# An antibody Fv against a HigB family toxin

The target was a type II toxin-antitoxin system HigB family toxin from Bacteroidota: MIIVNQRLVDEFSFKNASTRRSLATWRKITEEAIWKKKLDVIKSFPNAKMLANNRARFEIIHNKFRLIGQIYYDQKIVEIRFIGTHNEYDKIDPSTV

The starting Fv was: VH: QVQLQQSGPGLVKPSQTLSLTCGISGDSITSSGSDWNWLRQSPSRGLEWLGRTVKYYKFVNDYAVSMKSRITINPDTSRNQFSLQLNSVTPEDTAVYYCARYSFKSTGSTLEIDMVWGRGTLVTVSS VL: QSVLTQPPSASGTPGQRVTISCSGSSSNTDIAGPNWYQQVPGKPPKLLIYYIRLRPSGVSDRFSGSKSGTSASLAISGLQSEDEADYYCEAWDVRGSEWVFGGGTKLTVL

The predicted pose of the binder on its target:
């Protein structure tokens, strides 16, 4: 998959050094994957949750941080929409960010 | 349909501030899918990205590492424009300066991408 | 000097396939989402490819992009005289948290 807005992840990992390794692993798995359907996302990330509007929530460091990507299956794109702590995630609408 | 209109002086003296403005027609500076960029081009250094302003929740500014100490990009929502200020210029800042709109718009199933450039403004830094 | 290295020139004849490379200046430089631009003399650059292989509307399918490790390539198939231009790669430099350009490649159509 191609990652769009990867800078949001890079900025977050710069500010949150403990996330750098986990975000690098997430990035590598995502870049190497080809997702054609929701099941393929779960095969890559078994703890991911599929959301409305072709979005997925990914867990970073045992669900301490959450990443929302919007998936464009035909274009093979993952657009980063949100990354933050669990508490920050609870304050947003994951379907509209 | 989207057009970018650059304005500003073409000659600036060393140690002064370079100031350029980019007017926007056919889109809004507050558009959630659009990034508003400044770039420059010179024979000696080629193309350089200087920075951007973009509205997510609020305006976020990002600058090239080499420019961070001297650069400011200001959005102006009331005039639908954005400006570049580059302080303490030297002859090495002589370049053609471009503003550019980078657009990412989702239709839900398709991400559409477009890029629009201003015509460029030659800025000469000389005594 | 540039974080991204491109050959300074390339050439081909009409109908041929030409590739232009773009690579990080070191093995530890991570190149994310390379974009490609075409610049005809006297005009602003034009986006050809974004994020490795994606084409904006109105860009010919003769232009394609690919990436392998820290190296990326622009390919131009069915070369035409109108393809004579300067070509630039642009990538996100993770170390500096900024967009950086390659030095450009002047393509000559013989």
């Amino acid at each position: 998959m191609i990652i769009v807005n990867q800078r949001l992840v890079d900025e977050f990992s710069f500010k949150n050094a403990s996330t750098r390794r986990s975000l690098a692993t997430w990035r590598k798995i995502t870049e190497e994957a080809i997702w054609k359907k929701k099941l393929d996302v779960i095969k890559s990330f078994p703890n991911a949750k599929m959301l409305a509007n072709n979005r997925a929530r990914f867990e970073i460091i045992h669900n301490k941080f959450r990443l929302i990507g919007q998936i464009y299956y035909d274009q093979k794109i993952v657009e980063i929409r949100f990354i933050g702590t669990h508490n920050e995630y609870d304050k947003i609408d994951p379907s509209t960010v | 349909q989207v057009q970018l209109q650059q304005s500003g002086p073409g000659l600036v003296k060393p140690s002064q501030t370079l100031s350029l403005t980019c007017g926007i027609s056919g889109d809004s500076i507050t558009s959630s899918g659009s990034d508003w960029n400044w770039l420059r081009q010179s024979p000696s250094r080629g193309l350089e990205w200087l920075g951007r302003t973009v509205k997510y929740y609020k305006f976020v500014n990002d600058y090239a590492v080499s420019m961070k100490s001297r650069i400011t990009i200001n959005p102006d929502t009331s005039r639908n424009q954005f400006s570049l200020q580059l302080n303490s210029v030297t002859p090495e800042d002589t370049a053609v300066y471009y503003c550019a709109r980078y657009s990412f718009k989702s239709t839900g199933s398709t991400l559409e991408i477009d890029m629009v450039w201003g015509r460029g403004t030659l800025v000469t830094v000389s005594s | 000097q540039s974080v991204l290295t491109q050959p300074p020139s390339a050439s081909g004849t009409p109908g041929q396939r030409v590739t232009i490379s773009c690579s990080g200046s070191s093995s530890n430089t991570d190149i994310a989402g390379p974009n490609w631009y075409q610049q005809v003399p006297g005009k602003p650059p034009k986006l050809l490819i974004y994020y490795i292989r994606l084409r904006p509307s109105g860009v010919s399918d003769r232009f394609s992009g690919s990436k392998s490790g820290t190296s990326a390539s622009l390919a131009i198939s069915g070369l035409q005289s109108e393809d004579e231009a300067d070509y630039y790669c642009e990538a996100w430099d993770v170390r500096g948290s900024e967009w950086v350009f390659g030095g450009g490649t002047k393509l000559t159509v013989l």

The site combined a helical stretch carrying R7, L8, D10 and E11 with a strand surface that included I2, V4, Y72, I77 and E79. Heavy- and light-chain residues are prefixed H: and L:, target residues have no prefix, and numbering runs sequentially along each chain. Nothing here was measured: the structures were predicted, and every effect on binding reflects how a model scored the interface. Each variant was built on, and compared with, the best design so far, called the template.

## The light-chain loops and CDR-H3

The first variant combined L:R53N with L:W92Y and was a predicted loss. In the starting design, L:R53 in CDR-L2 lay against I2, while L:W92 in CDR-L3 rested on R7 and hydrogen-bonded to D10. Both replacements were smaller and may have given up packing, but the model could not place the variant reliably, so neither could be singled out.

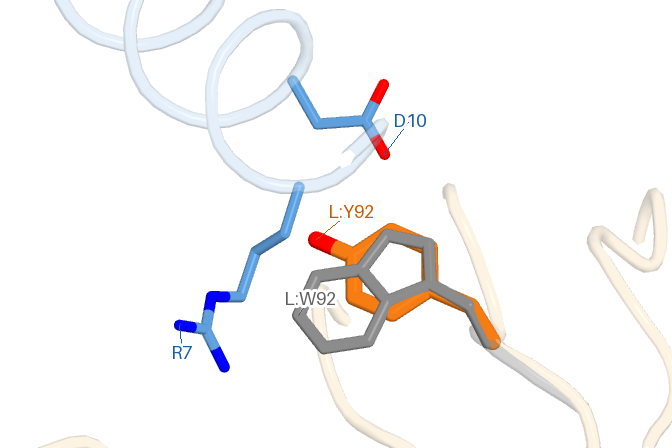
L:W92Y laid onto the earlier design's pose near R7 and D10, with the old side chain gray, the new one orange and target residues blue. In every panel, a dashed line is a polar contact in that particular model; the text counts only contacts that most of the models share.

H:F104H with L:A32K gave a predicted gain and became the template. In CDR-H3, the phenylalanine had packed on V4. Histidine kept that contact, reached N5 and E79, and hydrogen-bonded to E79, as a polar ring can beside a carboxylate. H:S32 also picked up a hydrogen bond to R81. In CDR-L1, an alanine that had grazed Q6 became a lysine near the like-charged R27, so the histidine seemed the likelier source of the gain, though it was not tested alone.

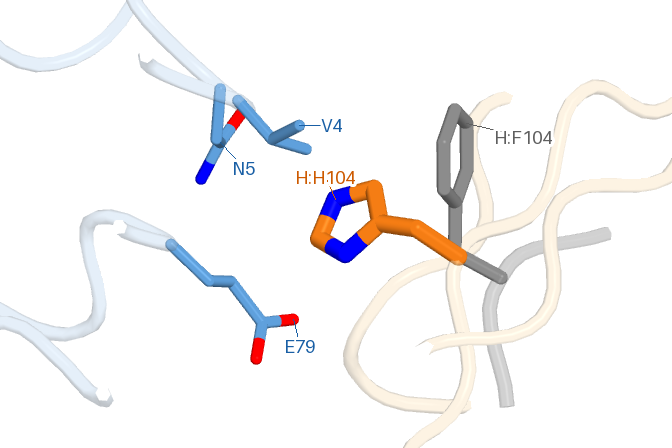
H:F104H with target residues V4, N5 and E79.

## CDR-H2 and the surroundings of R7

With H:Y56F and H:S106E, the Fv was less likely to bind, by the model. H:Y56 in CDR-H2 had packed on L8, and H:S106 in CDR-H3 had both touched and hydrogen-bonded to Y72. The mutations removed a hydroxyl from the first position and put a longer, charged side chain at the second. No dependable pose emerged to show what had been disturbed.

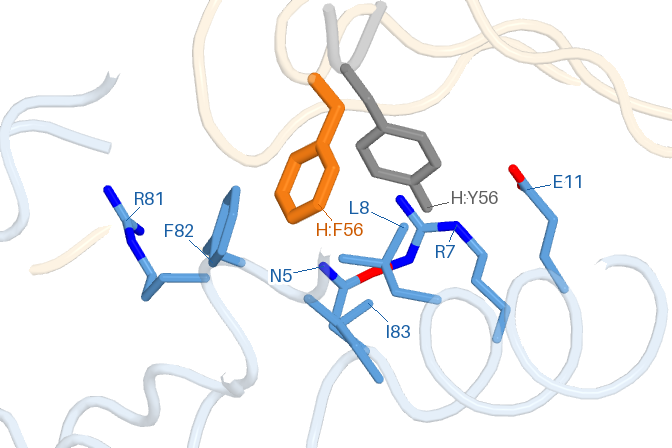
H:Y56F among target residues N5, R7, L8, E11, R81, F82 and I83.

A variant carrying H:R52T, H:Y56W, H:Y57H and L:R53T was inferior by the score. In the template, H:R52 packed on R7 despite their like charges and formed a salt bridge with E11. H:Y56 covered L8, H:Y57 lay on F82 and I92, and L:R53 met I2. Much of the CDR-H2 surface changed at once, and with the pose uncertain, the cost could not be assigned.

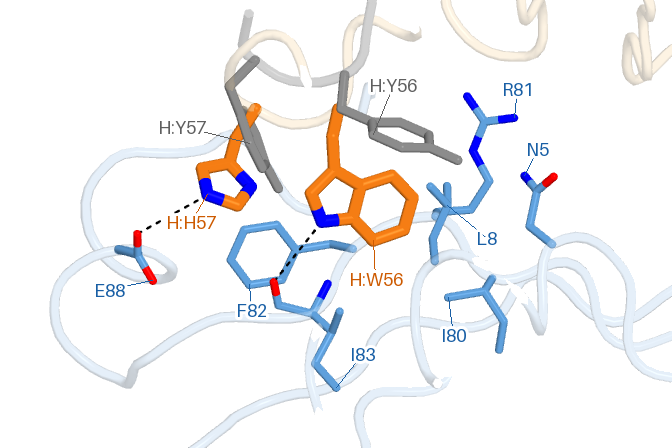
H:Y56W and H:Y57H with target residues N5, L8, I80, R81, F82, I83 and E88.

Pairing H:H104D with L:W92Y brought a large predicted loss. The histidine had packed on V4, N5 and E79, hydrogen-bonding to E79, and the tryptophan had engaged R7 and D10. Aspartate would remove the ring and set a negative charge beside E79. That was a plausible cause, but only an inference, since this variant also lacked a reliable pose.

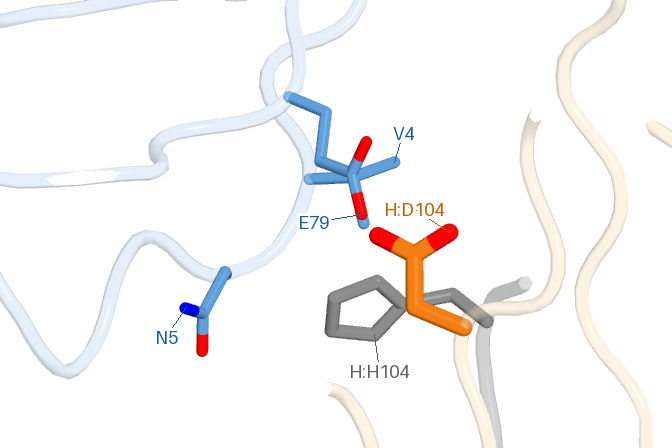
H:H104D laid onto the earlier design's pose near V4, N5 and E79.

Two serines, H:D35S and H:R52S, left the design inferior by the score. H:D35 in CDR-H1 had formed a salt bridge with R7, and H:R52 had lain against R7 while pairing with E11. Serine is too short and lacks the charge to stand in for either, which may explain the result, although the model settled on no clear arrangement.

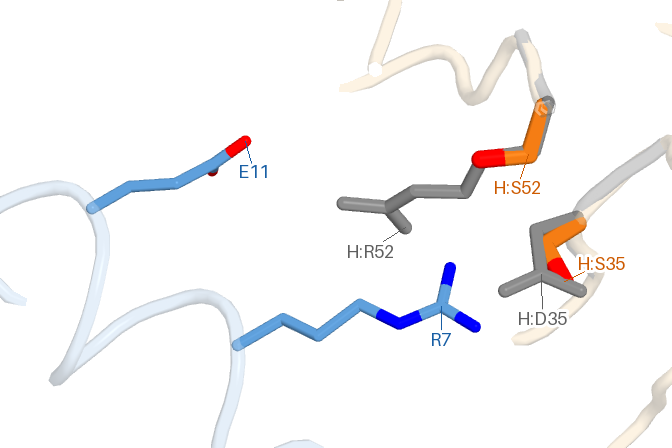
H:R52S and H:D35S laid onto the earlier design's pose near R7 and E11.

## Around Q6, D10 and Q75

H:T110F with L:K32W made no appreciable predicted difference, and the template stayed. Threonine in CDR-H3 had only brushed Y72 and Q75, whereas phenylalanine packed on Q75. Tryptophan removed the positive charge near R27 and settled on Q6. L:V94 gained contact with D10 and F14, and L:R95 with F14, but the H:R52 salt bridge to E11 disappeared. The added packing may simply have offset that loss.

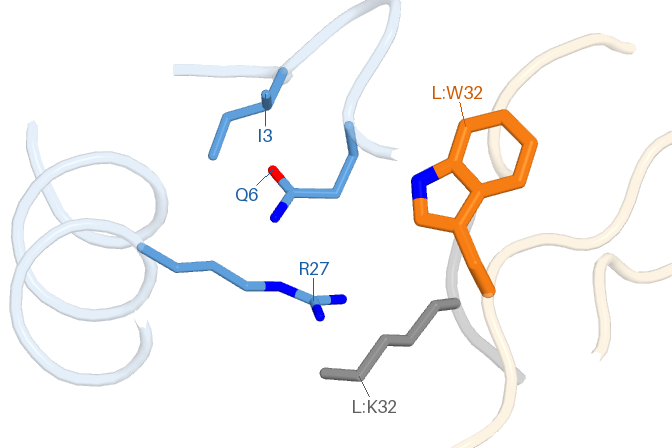
L:K32W with target residues I3, Q6 and R27.

The combination of H:T110I, L:L54N, L:W92Y and L:W99T was superior by the score and was carried forward. In CDR-L2, L:N54 exchanged leucine's packing on I77 for a hydrogen bond to Q75, and L:Y51 took up I77. In CDR-L3, L:Y92 kept the tryptophan's contacts with R7 and D10, while L:T99 hydrogen-bonded to R7 instead of packing on it. H:I110 still only brushed Y72 and Q75.

The pose shifted as well. H:W49 met R7 and the H:G108 backbone bonded to the target's N54, while H:H104 left N5. H:R52 lost its bridge to E11, but the like-charged H:D62 also moved away from that glutamate. The new polar pairings may have helped, and L:W92Y, present in two earlier losses, was evidently acceptable in this company.

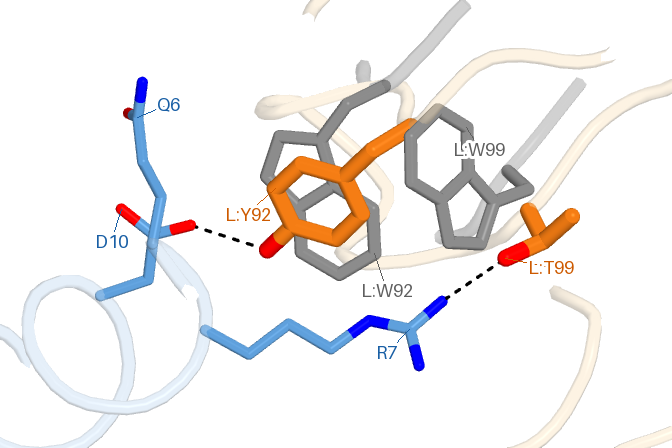
L:W92Y and L:W99T with target residues Q6, R7 and D10.

## The CDR-H2 and CDR-H3 faces

H:R52E together with H:S106H was far less likely to bind, by the model. Glutamate replaced the like-charge contact at R7 with a salt bridge, which looked attractive on paper. Histidine kept serine's hydrogen bond to Y72 but not its packing, and the H:G108 bond to N54 went. These contacts did not account for so large a drop. Every variant that replaced H:R52 had fared worse, though always with other mutations present.

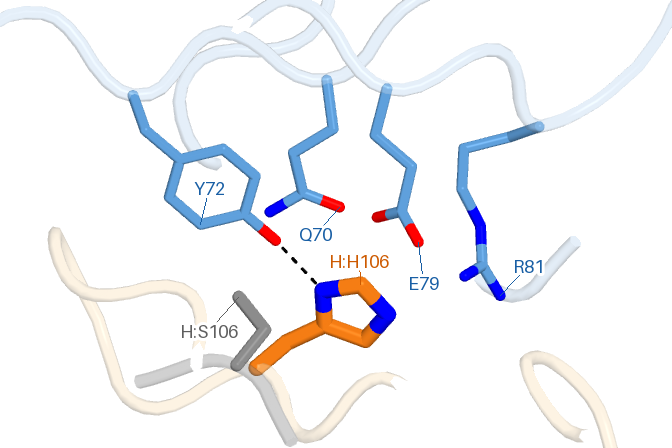
H:S106H with target residues Q70, Y72, E79 and R81.

The score was essentially unmoved by H:Y56F and H:I110T, so neither was kept. Phenylalanine still packed on L8 but could not make the hydrogen bond to N5 that tyrosine had in this template. Threonine, like isoleucine, hardly reached Y72 and Q75. The H:W49 and H:G108 contacts also lapsed, and H:K58 came near the like-charged K15. Neither the hydroxyl nor the isoleucine appeared essential here.

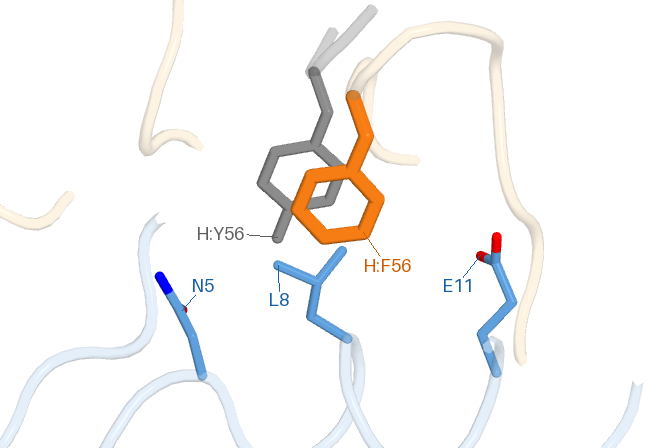
H:Y56F with target residues N5, L8 and E11.

A predicted gain came from H:S106E with L:G33P, and this became the template. Glutamate still packed on Y72, but its hydrogen bond went to Q70, whose amide is a natural donor for a carboxylate. In CDR-L1, proline put a nonpolar ring against I2, which glycine had scarcely touched. H:H104 regained its bond to E79, and H:I110 packed on Q75. H:S106E had earlier been part of a loss, so its value seemed to depend on the template or the accompanying mutation.

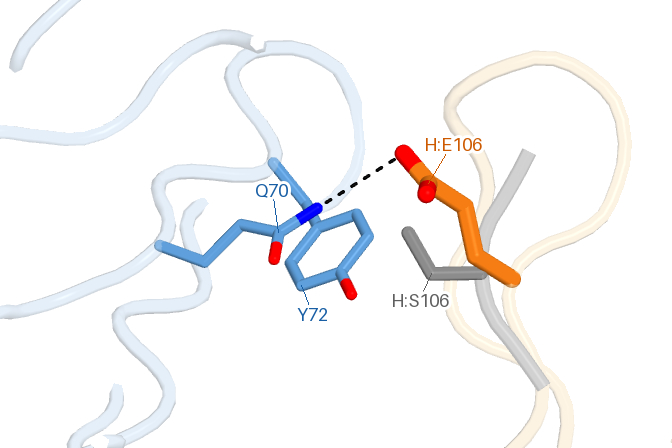
H:S106E with target residues Q70 and Y72.

## The helix edge and the loop flanks

H:V60I and L:V94S made the Fv more likely to bind, by the model, and both were retained. The valines had sat just at the edge of contact, with E11 and D10 respectively. The longer isoleucine in CDR-H2 packed on E11, and serine in CDR-L3 offered D10 a hydrogen bond. Either could have contributed, since each turned a near miss into a contact.

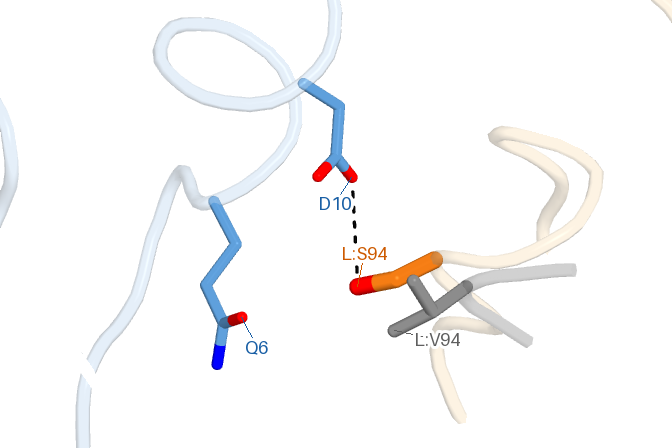
L:V94S with target residues Q6 and D10.

For H:K55Y with H:I113K, the predicted loss was large. Neither position, in CDR-H2 and CDR-H3 respectively, held a steady contact with the target before or after. Yet the neighbouring H:Y56 lost its packing on F82 and its hydrogen bond to the I83 backbone. An indirect effect on loop shape was possible, but the contacts did not establish it.

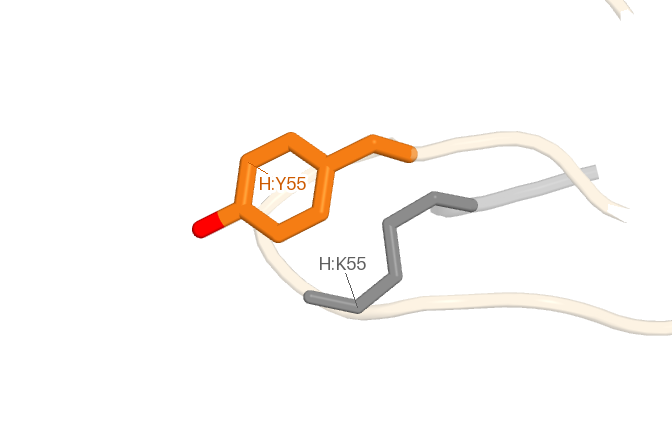
H:K55Y, with no target residue close enough to be drawn.

H:V54A and H:F59W, both in CDR-H2, proved superior by the score and gave a new template. Alanine, like valine, only skimmed R7, and neither aromatic at H:59 steadily touched the target. The changes were in the residues between them: H:Y57 packed on R81 and took over the I83 backbone bond, while H:Y56 left F82 and bonded to N5. Elsewhere, H:H104 lost contact with V4. The pair may have helped by reseating the loop.

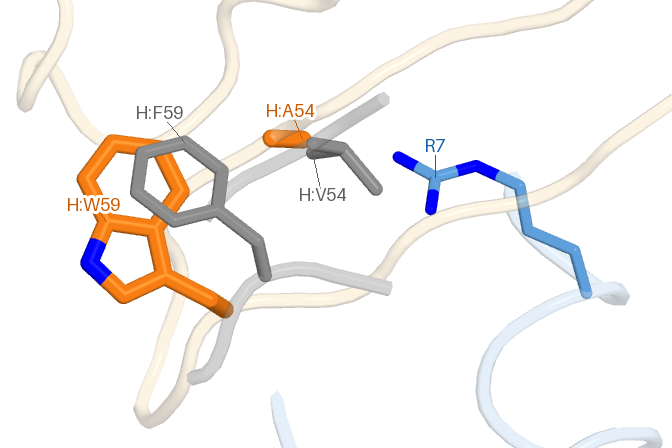
H:V54A and H:F59W with target residue R7.

H:L111P with L:I31V was a predicted loss. Leucine in CDR-H3 had packed on Y72 and I77 and made a backbone hydrogen bond to Q75. Proline, which has no backbone NH and restricts the chain, touched Y72 and Q75 but lost both I77 and that bond. The pose shifted, breaking the H:D35 salt bridge to R7 and the contacts of H:S32 and H:Y57 with R81. Since L:31 in CDR-L1 made no steady contact in either form, the proline was the likelier cause.

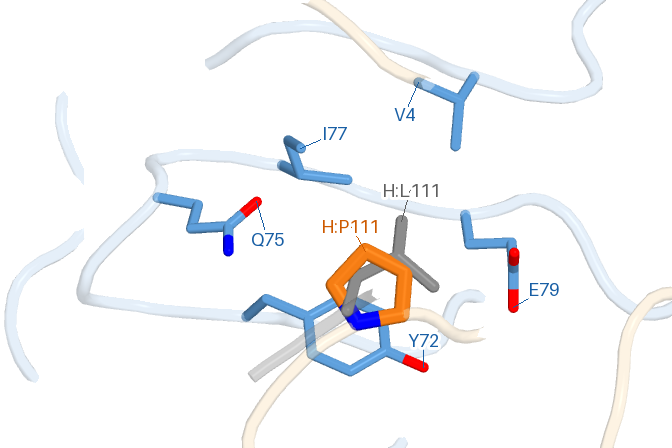
H:L111P with target residues V4, Y72, Q75, I77 and E79.

## The interface as a whole

The best design overall was the template that took up H:V54A and H:F59W. It also carried H:V60I, H:F104H, H:S106E, H:T110I, L:A32K, L:G33P, L:L54N, L:W92Y, L:V94S and L:W99T. It was far superior to the start by the score, and its interface was predicted with confidence.

Its sequence was: VH: QVQLQQSGPGLVKPSQTLSLTCGISGDSITSSGSDWNWLRQSPSRGLEWLGRTAKYYKWINDYAVSMKSRITINPDTSRNQFSLQLNSVTPEDTAVYYCARYSHKETGSILEIDMVWGRGTLVTVSS VL: QSVLTQPPSASGTPGQRVTISCSGSSSNTDIKPPNWYQQVPGKPPKLLIYYIRNRPSGVSDRFSGSKSGTSASLAISGLQSEDEADYYCEAYDSRGSETVFGGGTKLTVL

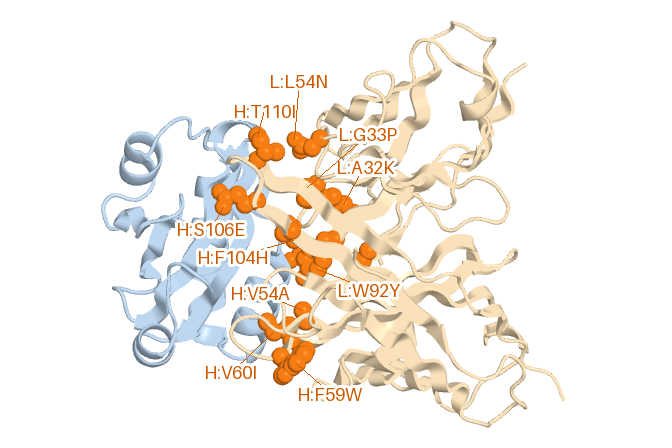
The final complex, with the target pale blue, the binder pale orange and side chains that differ from the start as orange spheres.

On the helix, the predictions favored acidic partners for R7, supplied in the final model by H:D35 and the framework residue H:D62, with H:R52 left in place alongside. D10 suited hydrogen-bond donors at L:Y92 and L:S94, E11 paired with H:K58, and L8 was covered by H:Y56 and H:I60.

Along the strands, they favored nonpolar or aromatic packing: L:P33 and L:I52 on I2, L:Y51 on V4 and I77, H:L111 on Y72 and I77, and H:Y57 on R81 and F82. Polar partners went between these patches, with H:H104 beside E79, H:E106 at Q70, L:N54 at Q75 and H:S32 at R81.

The predictions argued against an acid at H:104, proline at H:111, replacing H:R52, and assuming that loop residues away from the target can be changed freely. Because mutations always came in groups, these preferences apply most firmly to the combinations that were modelled.